A binder for a helical surface has to match two kinds of chemistry at once: nonpolar side chains that favor burial, and polar groups that give up water at a cost unless they find a new partner. The site considered here, on a DksA/TraR C4-type zinc finger domain-containing protein from unclassified Acidobacteriota, mixes leucines, alanines and aromatic rings with charged and amide side chains. All structures and binding changes described come from prediction, and none was measured experimentally.

Target sequence: MYRTLLLNKKAEFLVALGINFRHLAETQAAGVDPEQLLHEESLRLRLNRVLYNQLRQVEAALDRLDMGEYGECPACGAPIAHKRLQAVPWAKYCLACQETISSLHSAELVGVGEGD

Starting minibinder, 76 residues: MKLDEEAKKYFEEVMKKAEKNLSDEEKKQIERNLEIVESDDVLPELFERFLYYAKKNKKDPKFIFYFLRLFVELVQ

This is the structural model for those sequences.
């Protein structure tokens, strides 16, 4: 049930990444300077990194299924709600723990990246 | 991910064929980028797609240098 959902998401992300990767390969093969390509395609590469990170989370969730750890929050031990897993099948944490983790990441970004 | 023997042999052949066309720095960059592929959580299915397109392009001996750089930019 969740394995099929995760495999479908993996396929969707691989197709999207594959289309973009094919585009980059064909553009470079046509003789476009790679440094210029990296500069001009910077938004596309950034969006592709987001897709790639989501794909990695799907693979990690499949690994958790294989190990029998899927659906259990590693931070608190509580089961992850079915409603949450239906919406985000690659979720690693229950909603409460995910909110705590997201707050810590936001604090790290504000304290390091922006430099007030 | 771990590069299998087929991929390692491919890059060894690429390095030999491009020896006069790649600088020492470019060769070192290829080696560093392959280390990133092996040390990172790069998905084998995506790397197989990279190899597919890399093998299709035989016209530019520097193609692999640039294409591997683009791949690493994508997965980082």

The binder presents its third and fourth helices to the site. Each mutant is built on the best design so far, the incumbent, and compared with it. Mutations always refer to the binder.

The first mutant, L74A, is predicted to bind more weakly. Leu74, in helix 4, lies against target Phe21 and Asn48, and with alanine there the binder has no reliable placement. A methyl group probably fills too little of the space.

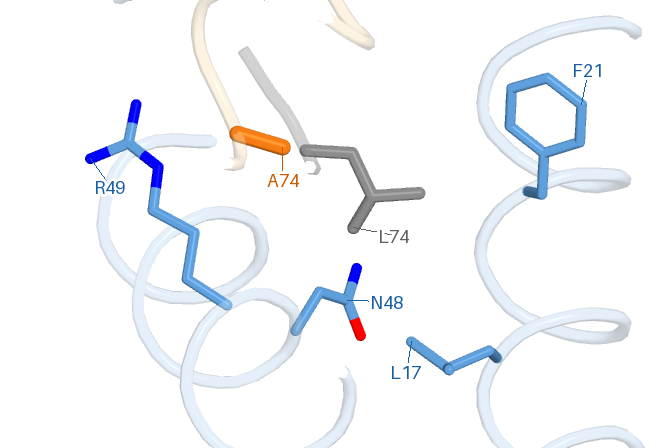
L74A near target Phe21 and Asn48, with the old side chain gray, the new one orange and target residues blue. Only one of the repeated predictions is pictured each time, with dashes for its possible hydrogen bonds; the text counts only contacts that most of the models share.

F63L with Q76W also comes out behind in the prediction. Phe63 rests on target Gln28 and hydrogen-bonds to it through the backbone, while terminal Gln76 has no steady partner. The mutant's docking is uncertain, and neither mutation can be singled out.

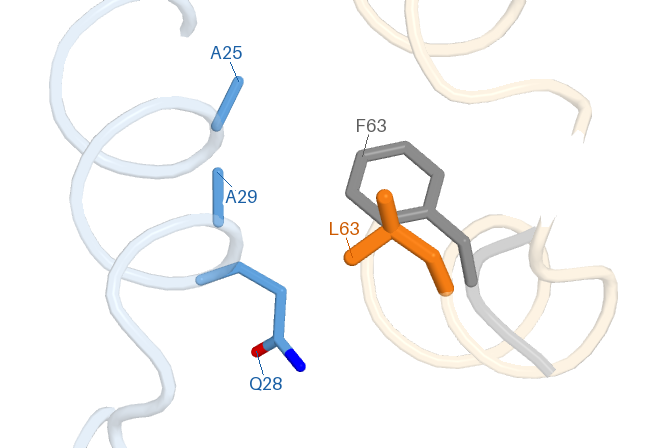
F63L beside target Ala25, Gln28 and Ala29.

Combining Y66F, F71I and V75S in helix 4 gives weaker predicted binding. The original residues cover target Pro34, Phe21 and Tyr52, respectively. No dependable arrangement emerges to show which change matters.

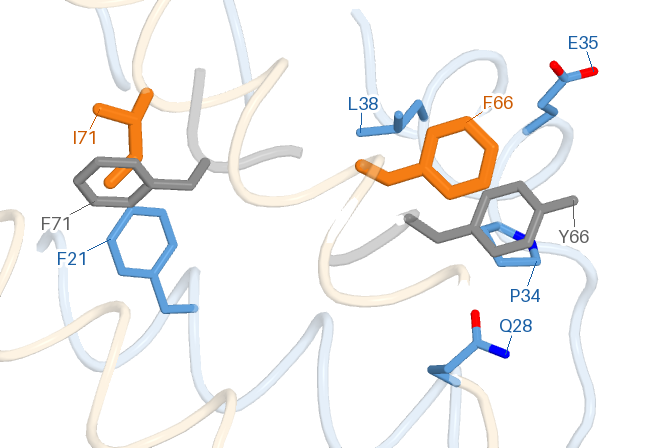
Y66F and F71I with target Phe21, Pro34 and Leu38.

With V42I, Y53W and F71I, predicted binding is much stronger, and the binder shifts on the target. Val42, in helix 3, only grazes target Tyr52, whereas the longer isoleucine reaches Tyr52, Leu55, Arg56 and Glu59, taking over some contacts from binder Leu43. Trp53 keeps target Arg22 but leaves Phe21 and Ala25, and Ile71 stays on Phe21. Binder Asp40 gains a hydrogen bond to target Tyr52. Better packing is a plausible explanation, though the credit belongs to the set. All three mutations enter the incumbent.

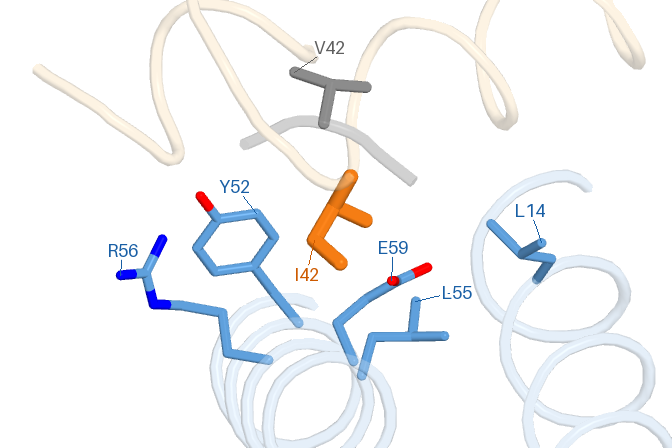
V42I among target Tyr52, Leu55, Arg56 and Glu59.

F67V is computed to be unfavorable. The Phe67 ring in helix 4 lies against target Phe21 and Arg22, while valine merely brushes Phe21 and Ala25. Binder Phe50 also loses target Arg22, suggesting that the ring supports neighboring contacts as well as its own.

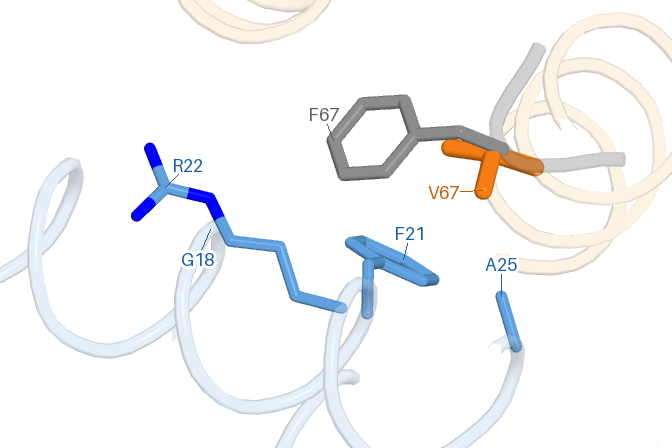
F67V near target Phe21, Arg22 and Ala25.

Predicted binding is sharply reduced by D40W, L43V and I71L together. Asp40, in the loop before helix 3, hydrogen-bonds to target Tyr52 and pairs with Arg56, while Leu43 touches Tyr52 and Ile71 touches Phe21. Tryptophan cannot replace the carboxylate's charge, but the mutant has no trustworthy pose, so the cause remains open.

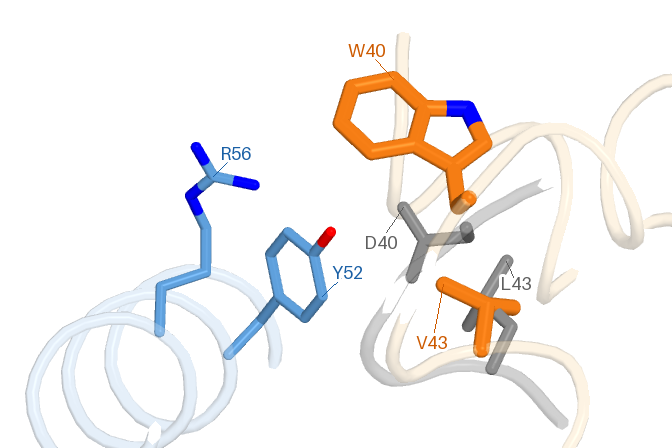
D40W and L43V beside target Tyr52 and Arg56.

The mutant carrying D40S, F50W and F63Y falls far behind in the prediction. Ser40 loses the hydrogen bond and salt bridge and scarcely meets target Tyr52. Trp50 makes only glancing contacts where phenylalanine lay on target Arg22, and Tyr63 moves from Ala25 and Glu26 to Ala29. Any of these changes could contribute.

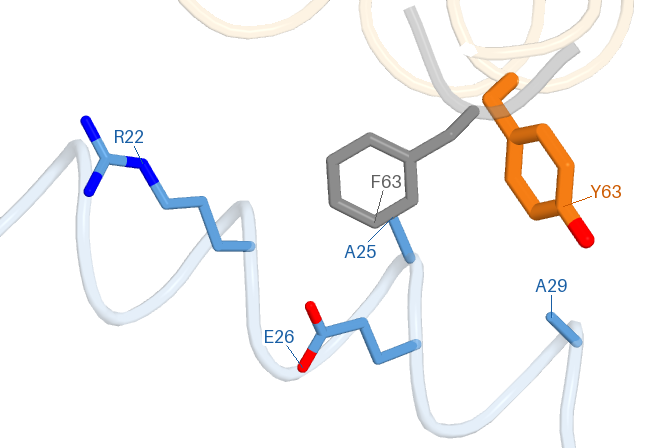
F63Y with target Ala25, Glu26 and Ala29.

L70N is predicted to bind more tightly. Leu70, in helix 4, contacts target Phe21, Leu24 and Ala25. Asparagine keeps Phe21 and Leu24 and adds a hydrogen bond to Gln28, which binder Arg69 gives up. An amide of roughly leucine's size appears to suit this boundary between nonpolar and polar surface. The incumbent now carries Asn70.

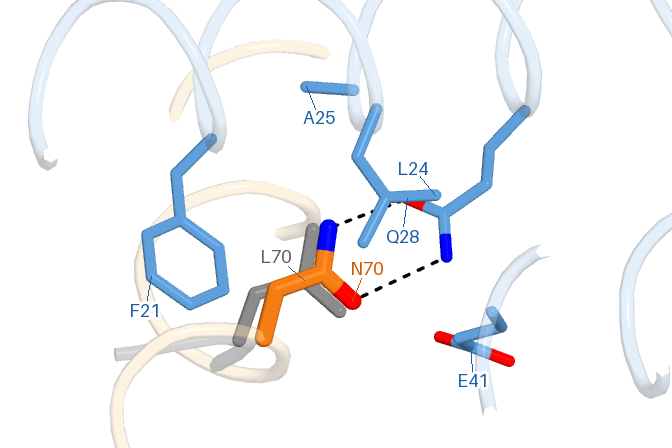
L70N beside target Phe21, Leu24 and Gln28.

F63T, Y66F and E73M leave predicted binding essentially unchanged. Thr63 retains target Ala25 and Glu26 but loses Arg22, and Phe66 matches tyrosine's contacts with Ala25, Gln28 and Ala29. Met73 preserves the contact with target Leu45 and the backbone hydrogen bond to target Arg49. These helix 4 positions seem tolerant, although opposing effects could cancel. The incumbent stays.

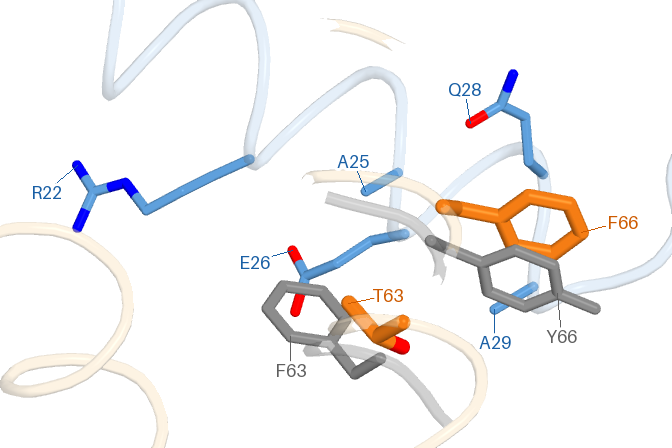
Y66F and F63T near target Ala25, Glu26, Gln28 and Ala29.

For D40Y, R49W and F63A, predicted binding is much weaker. Tyr40 forfeits the hydrogen bond to target Tyr52, and Ala63 hardly reaches the surface that phenylalanine covered. Binder Arg49, in helix 3, lies on target Leu14, whereas tryptophan settles on Gly18, Ile19 and Arg22. The new contacts evidently do not rescue the combination.

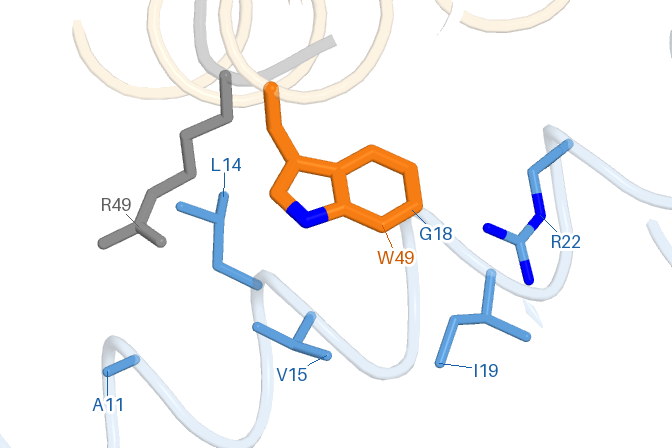
R49W with target Leu14, Gly18, Ile19 and Arg22.

Y66L with L74F comes out ahead in the prediction. Leu66 keeps target Ala29 but releases Ala25 and Gln28. Phe74 occupies leucine's place among target Phe21, Asn48, Arg49 and Tyr52, and its backbone hydrogen-bonds to Arg49 as binder Glu73 stops doing so. The broader ring may fill this aromatic-flanked space better, though the pair is not separated. Both mutations join the incumbent.

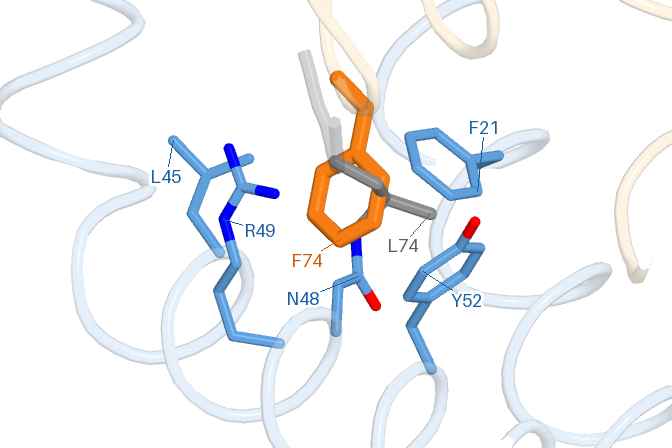
L74F among target Phe21, Asn48, Arg49 and Tyr52.

K20P, E45R and F67V together are computed to be strongly unfavorable, leaving no well-defined complex. Lys20 has no lasting target contact, but proline could disrupt helix 1. Arg45 removes the charge that pairs with target Lys10, and Val67 repeats a mutation already unfavorable alone.

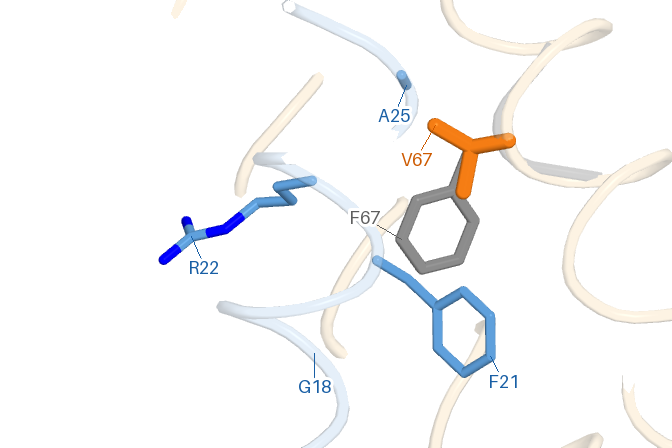
F67V near target Phe21 and Arg22, laid onto the incumbent's pose.

L66S with R69E reduces predicted binding. Ser66 trades nonpolar contact with target Ala29 for a hydrogen bond to Gln28, and Glu69 loses arginine's faint touch on Gln28. The added bond may not repay the lost packing, or the charge reversal may carry its own cost.

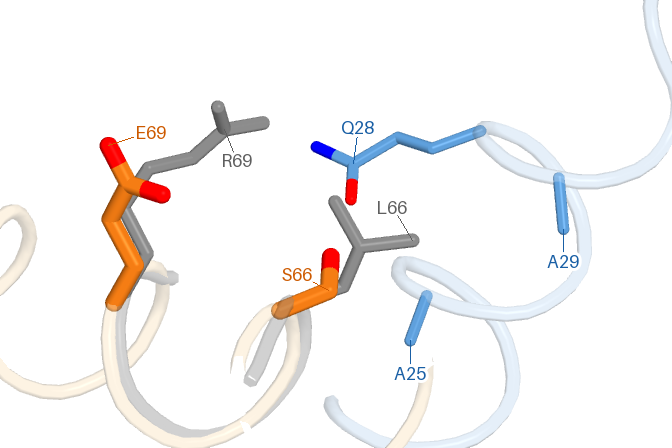
L66S and R69E beside target Gln28 and Ala29.

E45R alone is predicted to bind far more weakly. Glu45, in helix 3, forms a salt bridge with target Lys10 and lies against Leu14, while arginine holds neither. Replacing an attraction with like charges probably drives the side chain away.

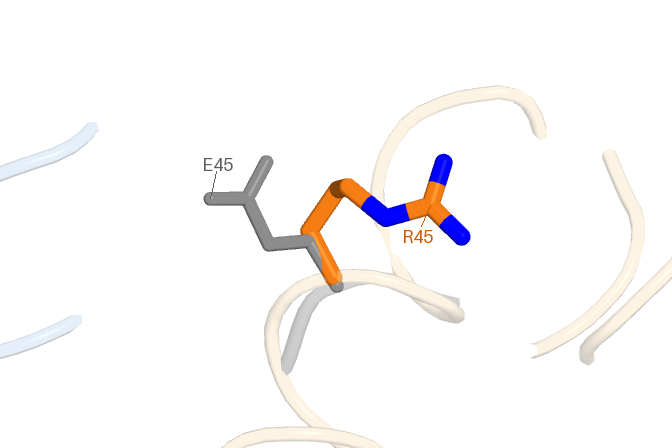
E45R, with no target residue close enough to be drawn.

Predicted binding drops steeply with E38L, F63T and F74A. Position 38, in helix 2, stays clear of the target, and Thr63 keeps target Ala25 but not Glu26. Ala74 retains target Phe21 and the backbone hydrogen bond but no longer packs against Asn48, Arg49 or Tyr52. Since threonine at 63 was tolerated in another combination, the missing ring is the likeliest cause.

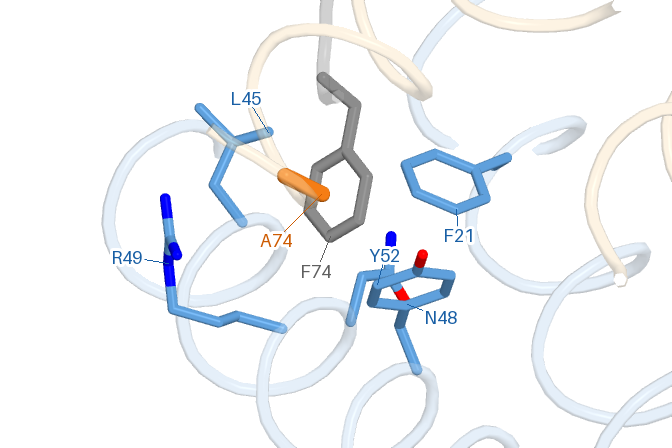
F74A with target Phe21, Asn48, Arg49 and Tyr52.

Pairing F67V with F74A puts the mutant far behind in the prediction. Val67 just skims target Phe21 and Ala25, and Ala74 keeps only Phe21. Two rings that border the same target phenylalanine are gone, and fresh contacts by binder Ile42 and Leu43 do not make up for them.

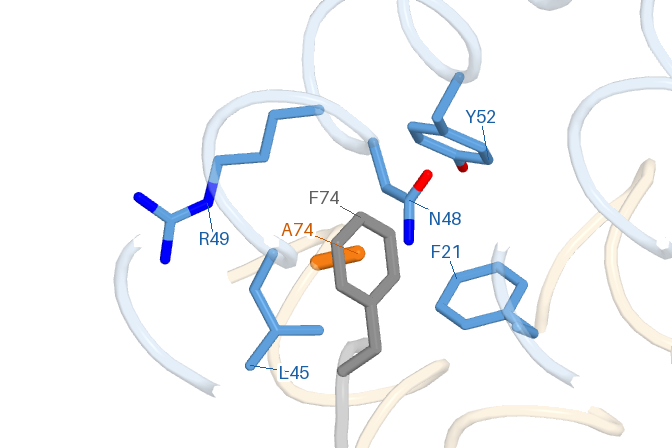
F74A beside target Phe21, Leu45 and Tyr52.

F74T greatly reduces predicted binding. Threonine still touches target Phe21, Asn48 and Arg49 and keeps the backbone hydrogen bond, but it fails to reach Tyr52. This single mutation implies that the backbone bond is insufficient and that a large nonpolar side chain matters here.

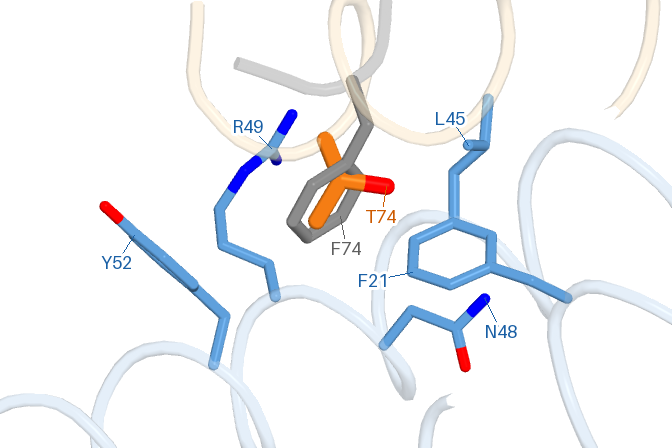
F74T among target Phe21, Asn48, Arg49 and Tyr52.

The best design overall carries V42I, Y53W, Y66L, L70N, F71I and L74F. Its modelled interface is confident, and its predicted binding is much stronger than that of the starting design.

Final sequence: MKLDEEAKKYFEEVMKKAEKNLSDEEKKQIERNLEIVESDDILPELFERFLYWAKKNKKDPKFIFLFLRNIVEFVQ

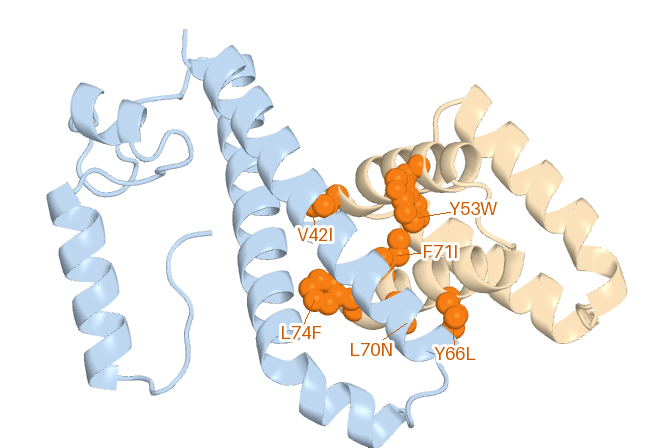
The final complex, with the target pale blue, the binder pale orange and side chains that differ from the start as orange spheres.

The predictions favor a binder that surrounds target Phe21 with bulky nonpolar side chains. Phenylalanine at binder position 74 spans from that ring to target Tyr52, and phenylalanine at 67 covers both Phe21 and Arg22. They also favor two polar matches: glutamate at 45 facing target Lys10, and asparagine at 70 bonding to target Gln28. Single mutations support each of these choices.

Binder Ile42, against target Tyr52, Leu55 and Arg56, is favored only as part of a group, as are Trp53 on Arg22, Ile71 on Phe21 and Leu66 on Ala29. Asp40 is worth keeping for its hydrogen bond to target Tyr52, though it was never changed alone. Binder positions 63 and 73 appear more permissive. The changes the predictions most clearly disfavor are small side chains at 67 or 74 and a positive charge at 45.